# A nanobody against an alphaproteobacterial glyoxalase

The target was a glyoxalase from Alphaproteobacteria: MPPPHPSYGSQGQTQKEQDMTDQTPVQPAAKVLGGLTPYLQLDGAFKAAEFYKKAFGAEQVFAYPPDEKGRTMHIHLYVNGSTLMLGDAYPEHGHPHKDAQGYTLQLHLQDDTIETWWQRAIDAGCEEVVPLQVMFWGDRWGQVRDPFGVAWAMNAPVK

The starting nanobody, numbered sequentially along its chain, was: QVQLVESGGGLVQAGGSLRLSCTASGYTPSIQSMAWYRQAPGKERELVAAITTDGKTRYADSVKGRFTISRDNTKNTVSLQMDSLKPEDTAVYYCNALLVRGPGVDPKKFWGQGTQVTVSS

Predicted structure:
Amino acid sequence: MPPPHPSYGSQGQTQKEQDMTDQTPVQPAAKVLGGLTPYLQLDGAFKAAEFYKKAFGAEQVFAYPPDEKGRTMHIHLYVNGSTLMLGDAYPEHGHPHKDAQGYTLQLHLQDDTIETWWQRAIDAGCEEVVPLQVMFWGDRWGQVRDPFGVAWAMNAPVK
Amino acid sequence: QVQLVESGGGLVQAGGSLRLSCTASGYTPSIQSMAWYRQAPGKERELVAAITTDGKTRYADSVKGRFTISRDNTKNTVSLQMDSLKPEDTAVYYCNALLVRGPGVDPKKFWGQGTQVTVSS
Repeated sequence: MPPPHPSYGSQGQTQKEQDMTDQTPVQPAAKVLGGLTPYLQLDGAFKAAEFYKKAFGAEQVFAYPPDEKGRTMHIHLYVNGSTLMLGDAYPEHGHPHKDAQGYTLQLHLQDDTIETWWQRAIDAGCEEVVPLQVMFWGDRWGQVRDPFGVAWAMNAPVK
Repeated sequence: QVQLVESGGGLVQAGGSLRLSCTASGYTPSIQSMAWYRQAPGKERELVAAITTDGKTRYADSVKGRFTISRDNTKNTVSLQMDSLKPEDTAVYYCNALLVRGPGVDPKKFWGQGTQVTVSS
């Protein structure tokens, strides 16, 4: 069943008039986890998805197949029990890519696992921006930047 | 605005010791990490040692066991004790402070003007 909003594009659809075998292929509806979803626009969405699997243990739930330039309009990941979505910029449609600014994606973790999450992200290739440590507001927190320019933070309450 | 003032550099013979000091002034409650970097002529600036507010330290491999970073939160001072100095340690040493005002605000780095350390054979 397609998702409740038009998450599939014109690609992969067939003419509507025919029976189910001649029409748009049935795409499994991906369950969205959480009530708010970041939707990233990146150069190289498939490369970013592979990076997030390595860095953050992401699970790919669905993706439209790549176009001839290796781009996709939509990838659906699960990260830490929530949905993250991403796709490529398509500058020929008047939507040039801009680097991420003015926001940070924060992973809420447990104090007994945050060190493992942190080291995995660093080992995968994230740049350390703020070392993981107990911050003046009481939580264990740190910040990294991924190779696609996205800022990520990790937070856990201490004790 | 945070200002950093380094001291303690100089000329020392190989095998000797120096202690660098850096005092932060201005708005200091947001300083979360302090560090020493160094830059030798013709080389890129490199991390030497860093220390967080809760005392976690990190050292470049080339200085482990010889250098010790410490922090005095009451004086907003970070120090670098440099023992068993080698000619390869010759560089300008820079104090660095990392300010974090909150999880949603970009961190900001501040740099001192540097102090020369020269280790003669």

All structures and outcomes described here were computational predictions of the binding interface, and none was measured.

## The contacts of CDR3 and CDR2

The first candidate, P103D in the binder's CDR3, underperformed the starting sequence in silico. The proline had rested against target W137 and W141, whereas with aspartate no reliable binding arrangement emerged. A carboxylate is costly to pull out of water and press against aromatic rings, and replacing proline also loosens a loop. Either effect could have contributed.

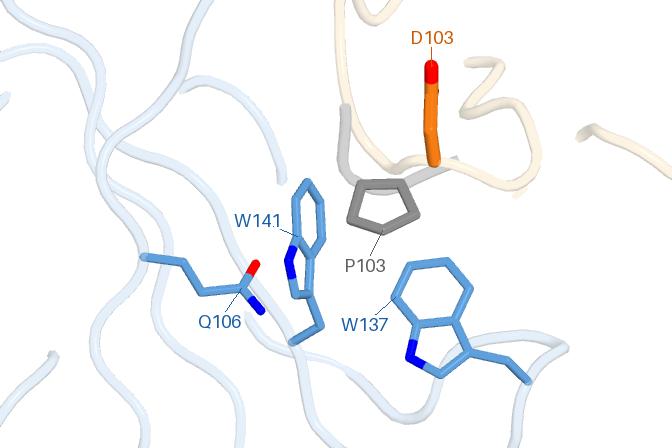
P103D near target Q106, W137 and W141, with the old side chain in gray, the new one in orange and target residues in blue. Each close-up shows one of several predicted models, with close polar atoms joined by dashes; a bond that most other predictions lack is treated as absent in the text.

R58S, in CDR2, performed on a par with the parent sequence, the best design so far, and was not kept. The arginine's salt bridge to target E128 disappeared, and serine found no lasting partner. Binder K56 also lost its hydrogen bond to the backbone of target L132. Neither interaction seemed to contribute much, perhaps because water competes well for such polar groups.

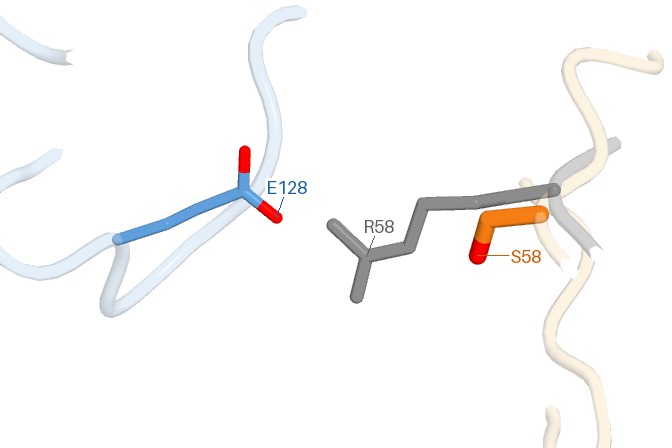
R58S beside target E128.

A candidate combining G102Y and P107K in CDR3 underperformed in silico. Binder G102 had only grazed target W137, while P107 had lain against target V129, V130 and Q143. The new complex could not be placed with confidence, so its contacts were unknown. Removing a glycine and a proline could have reshaped the loop, and lysine is a poor match for valines, but the two substitutions could not be judged separately.

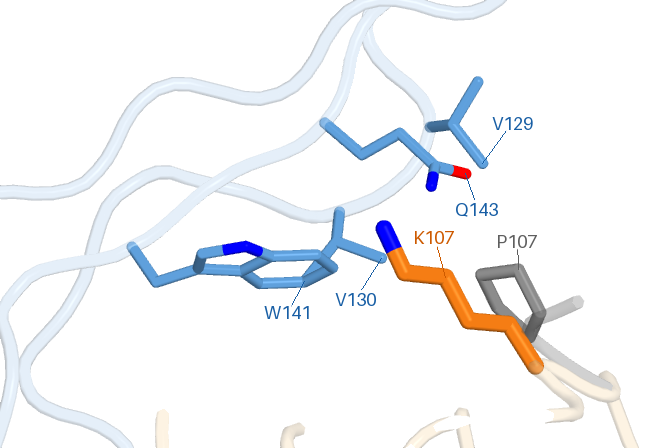
P107K laid onto the parent sequence's pose, with target V129, V130, W141 and Q143.

## Around target Q133, V134 and M135

With Q32A in CDR1, the candidate outperformed the parent sequence in silico and took its place. Glutamine had leaned on target M135; alanine made only light contact with target V130, Q133 and M135, and the hydrogen bond from binder K56 to target L132 was lost. The contacts alone did not explain the gain. One possibility was that a small side chain let the neighboring loops settle more comfortably.

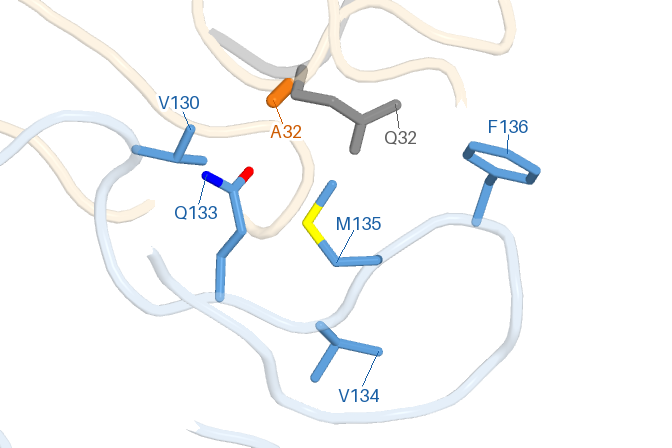
Q32A among target V130, Q133, V134, M135 and F136.

The next candidate paired D54Y in CDR2 with P103A in CDR3, and it underperformed in silico. Binder D54 had touched target Q133 and hydrogen-bonded to the backbone of target V134. Tyrosine lay against V134 without that bond, and binder T53 lost a hydrogen bond to Q133. Alanine at 103 still reached target W137 and W141. The visible damage was therefore in CDR2, although a cost from losing the proline could not be excluded.

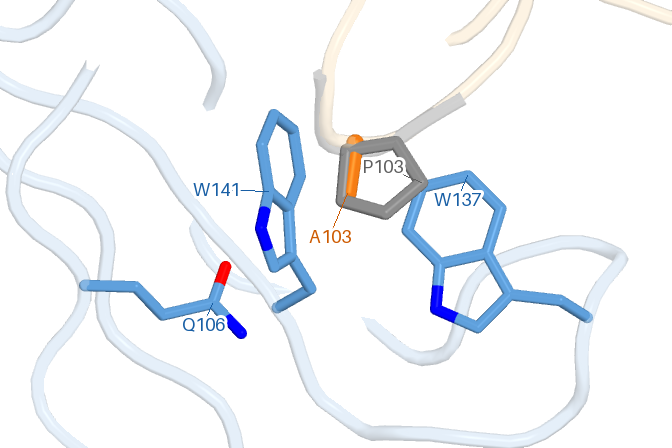
P103A with target Q106, W137 and W141.

T53S in CDR2 outperformed the parent sequence in silico and was carried forward alongside A32. Like threonine, serine hydrogen-bonded to target Q133 through both its backbone and its side chain, but it lacked threonine's bond to the backbone of target V134. The gain thus came without added hydrogen bonds. Dropping the methyl group may have eased the fit while preserving the useful hydroxyl.

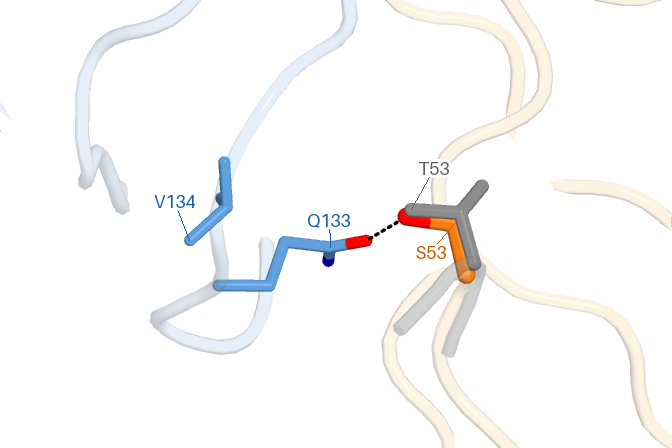
T53S next to target Q133 and V134.

Together, A32T in CDR1 and P103I in CDR3 underperformed by a wide margin in silico. In this parent sequence, the backbone of binder A32 hydrogen-bonded to target Q133. Threonine instead pressed against target M135, and binder S33 picked up a bond to Q133. Isoleucine kept proline's contacts with target W137 and W141. These modest changes did not account for so large a drop. Both new residues branch close to the backbone and may have strained their loops, but neither was tested alone.

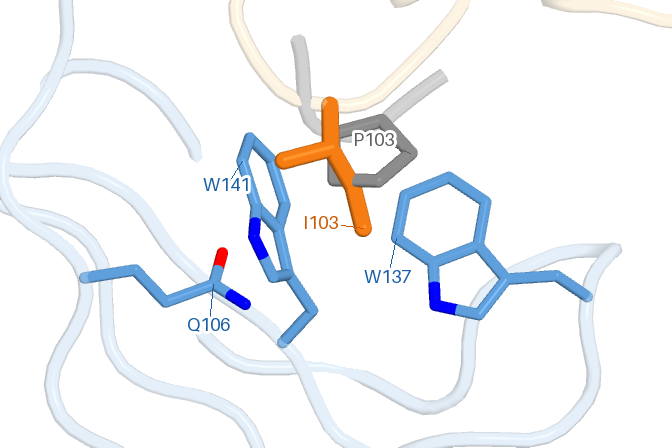
P103I beside target Q106, W137 and W141.

The single substitution D54F also underperformed heavily in silico. Phenylalanine only brushed target V134, giving up the aspartate's hydrogen bond to that residue's backbone and its contact with target Q133. The disturbance spread along CDR2: binder S53 lost its backbone bond to Q133, and binder K56 lost its salt bridge to target E115 while moving away from the like-charged target R140. An exposed backbone needs a polar partner, which a phenyl ring cannot supply, so D54 probably helped hold the whole loop in position.

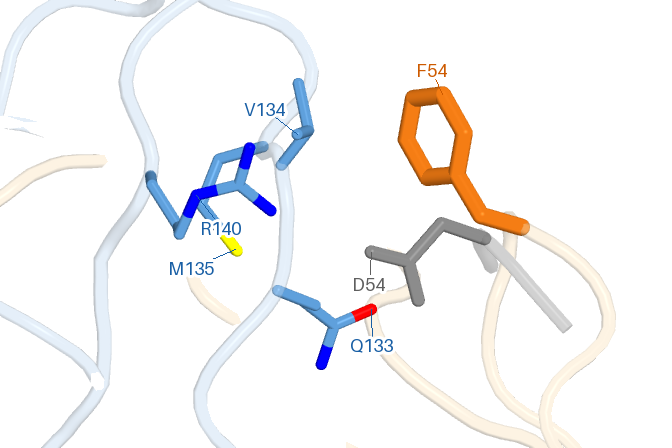
D54F with target Q133, V134, M135 and R140.

## The target's nonpolar surface from V129 to W141

P103N left the candidate far behind the parent sequence, underperforming in silico. Asparagine kept contact with target W137 but lost target W141. Since this side chain is neutral, charge could not be the whole story behind the earlier aspartate result. Alanine and isoleucine had reached both tryptophans, though only in paired candidates that also fell behind. The position seemed to favor proline's combination of a nonpolar ring and a constrained backbone.

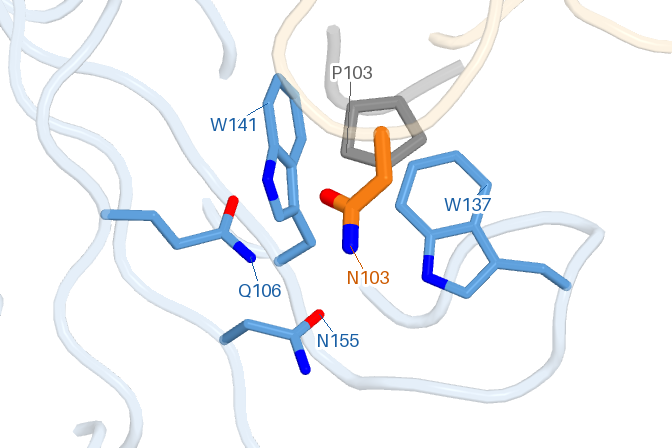
P103N near target Q106, W137, W141 and N155.

A candidate carrying S33V in CDR1 and K108E in CDR3 outperformed in silico, and both substitutions entered the parent sequence. Serine had scarcely reached target P131, whereas valine sat against its ring, a natural pairing of nonpolar groups. Neither lysine nor glutamate at binder position 108 held a persistent target contact. The valine offered the more visible explanation, but the charge reversal could have acted indirectly, so the credit belonged to the pair.

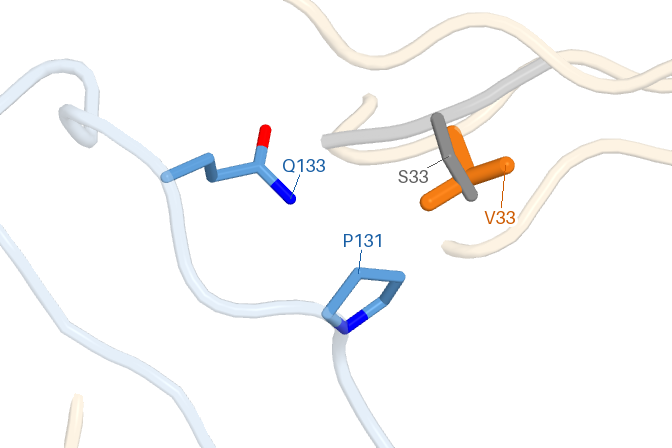
S33V with target P131 and Q133.

Shortening two CDR3 side chains, through L98A and V100G, made the candidate underperform sharply in silico. Binder L98 had covered target V130, and binder V100 had nestled among target V130, M135, W137 and W141. Alanine lost steady contact, and glycine merely skimmed V130, M135 and W141. The nanobody shifted, pulling its P103 off both tryptophans.

New contacts appeared between binder A32 and target M135, binder S53 and the target V134 backbone, and binder D106 and target R145, the latter a salt bridge. They did not compensate. This suggested that L98 and V100, taken together, formed a hydrophobic anchor that also positioned the rest of the loop.

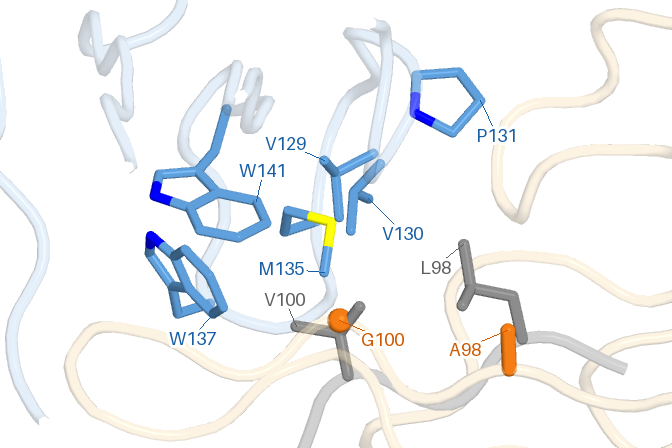
L98A and V100G against target V129, V130, P131, M135, W137 and W141.

## The CDR2 and CDR1 side of the interface

D54A underperformed the parent sequence in silico. The aspartate had fitted against target Q133 and V134 and hydrogen-bonded to the V134 backbone; alanine retained only a faint touch on Q133. Because a small residue fell short here as well as a large one, crowding was an incomplete explanation for D54F. What alanine, phenylalanine and tyrosine shared was the missing bond to the target backbone.

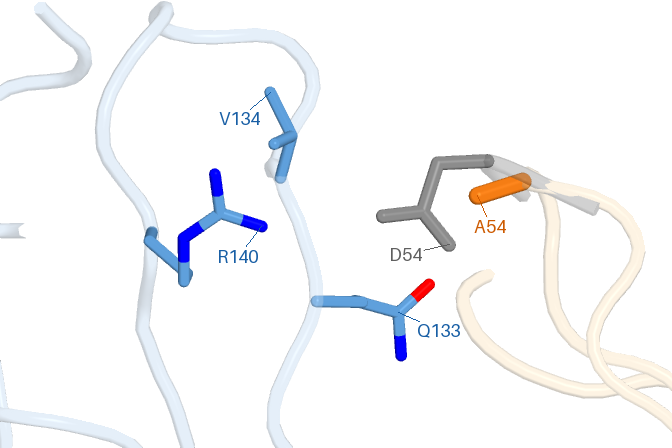
D54A near target Q133, V134 and R140.

Substituting R58K made no appreciable difference in silico, and arginine stayed. Lysine preserved the positive charge but did not sustain the salt bridge to target E128 or any other contact. This agreed with R58S: the bridge looked convincing in the model, yet appeared to add little to predicted binding.

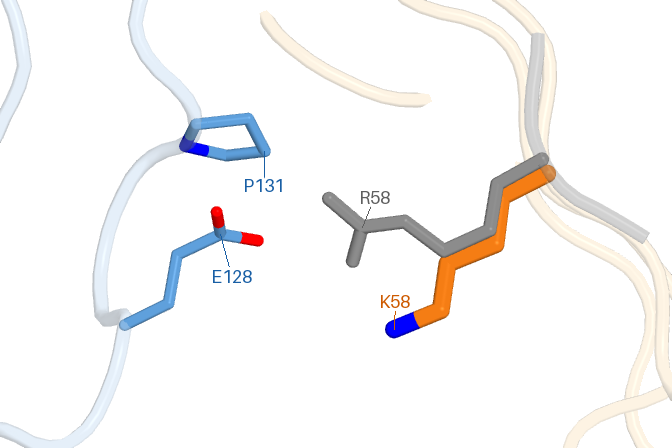
R58K with target E128 and P131.

The CDR1 candidate S30K likewise matched the parent sequence in silico and was set aside. Both serine and lysine lay against target F136. Lysine can rest its hydrocarbon stem on a ring while leaving its charge in water, which may explain why it was tolerated.

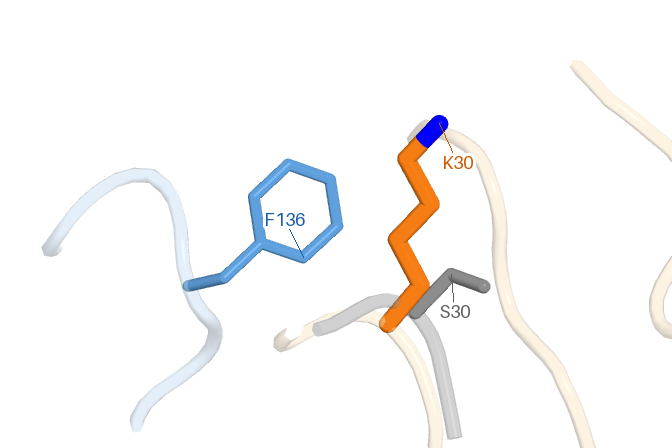
S30K beside target F136.

When D54A was combined with G102R in CDR3, the candidate underperformed severely in silico. Alanine again lost the hydrogen bond to target V134 and only grazed target Q133, and binder T52 also lost contact with Q133. Arginine, like the glycine before it, hardly met target W137. D54A alone had cost less on the same parent sequence, so G102R appeared to add a penalty. Its own contacts did not show why, but the loop may have needed glycine's backbone freedom, a reading also compatible with the G102Y candidate.

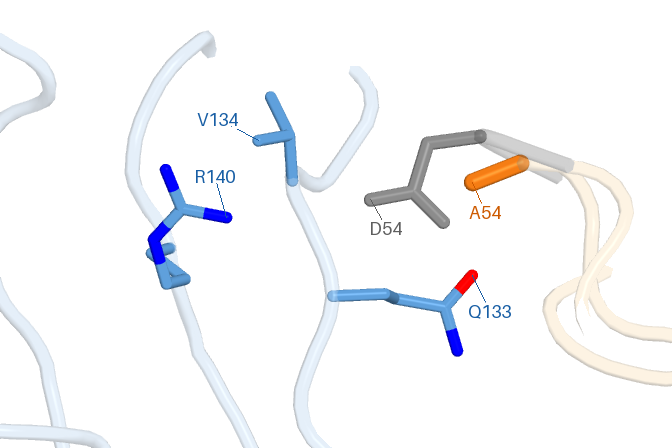
D54A, from the paired candidate, with target Q133, V134 and R140.

P29S in CDR1 together with D54Y produced a candidate that greatly underperformed in silico. Proline and serine at binder position 29 both made only marginal contact with target F136. Tyrosine again rested on target V134, without the backbone hydrogen bond or the contact with target Q133. That loss fitted the pattern at position 54, although removing P29 may also have loosened CDR1.

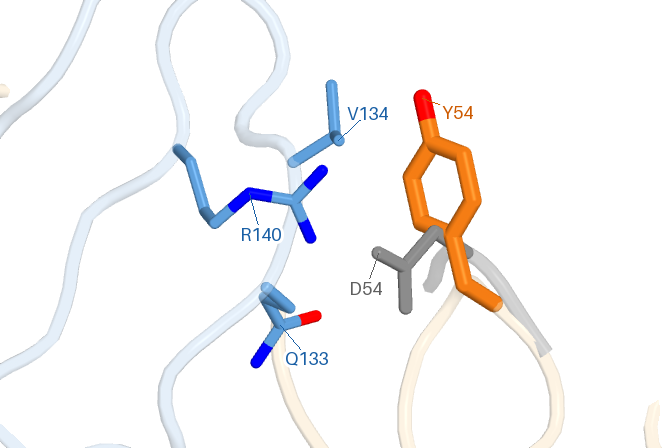
D54Y alongside target Q133, V134 and R140.

On its own, A32N underperformed the parent sequence by a large margin in silico. Alanine had lightly touched target V130, Q133 and M135, and asparagine brushed only Q133 and M135. Distant contacts also vanished: binder D54 no longer lay against target V134, binder P103 left target W141, and binder P107 left target V129. A larger polar group here seemed to disturb the seating of both other loops. This fitted the advantage of alanine over glutamine and the poor showing of the threonine-containing candidate.

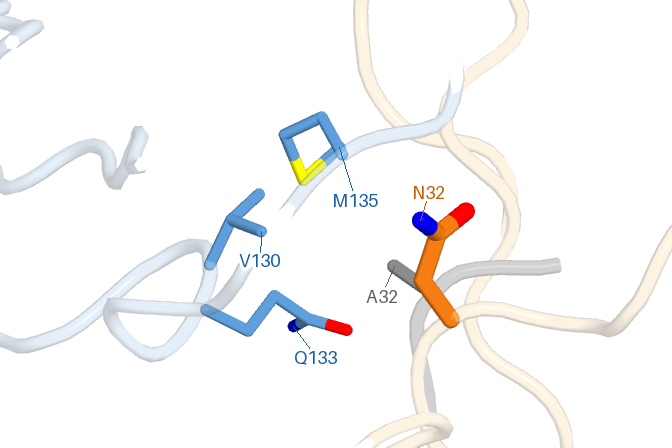
A32N among target V130, Q133 and M135.

## The interface as a whole

The best design carried Q32A, S33V, T53S and K108E. It far outperformed the starting nanobody in silico, although its predicted interface was only moderately confident.

Its sequence was: QVQLVESGGGLVQAGGSLRLSCTASGYTPSIAVMAWYRQAPGKERELVAAITSDGKTRYADSVKGRFTISRDNTKNTVSLQMDSLKPEDTAVYYCNALLVRGPGVDPEKFWGQGTQVTVSS

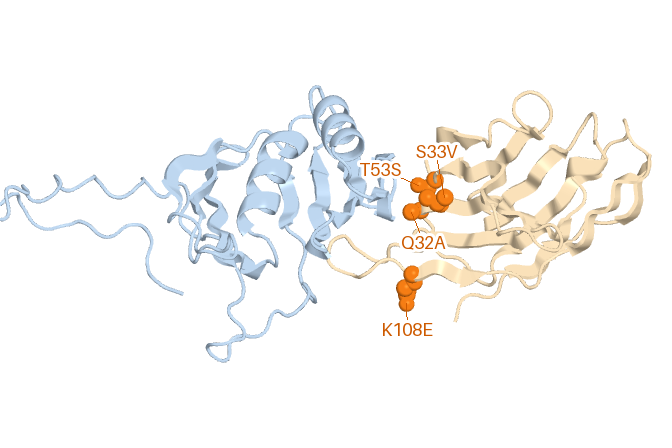
The final complex, with the target in pale blue, the binder in pale orange and side chains that differ from the start as orange spheres.

The predictions favored a binder that covered the target's nonpolar surface with compact, nonpolar side chains. Binder L98 lay on target V130, V100 among target V130, M135, W137 and W141, P103 against both tryptophans, and P107 against target V129, V130 and Q143. Binder V33 extended this coverage to target P131, though its benefit was never separated from that of K108E.

Along target Q133 and V134, the predictions favored short polar residues: serine at binder position 53 to hydrogen-bond with Q133, and aspartate at 54 to bond with the V134 backbone. Binder T52 and the salt bridge from binder K56 to target E115 flanked these contacts but were not varied. Position 32 did best as a small alanine, while positions 30 and 58 tolerated the substitutions tried.

The changes to avoid, on these predictions, were replacing D54 with alanine or an aromatic residue, putting polar side chains at 103, enlarging A32, and shrinking L98 and V100 together. Replacing G102 or P107 also looked unfavorable, although that evidence came only from paired substitutions.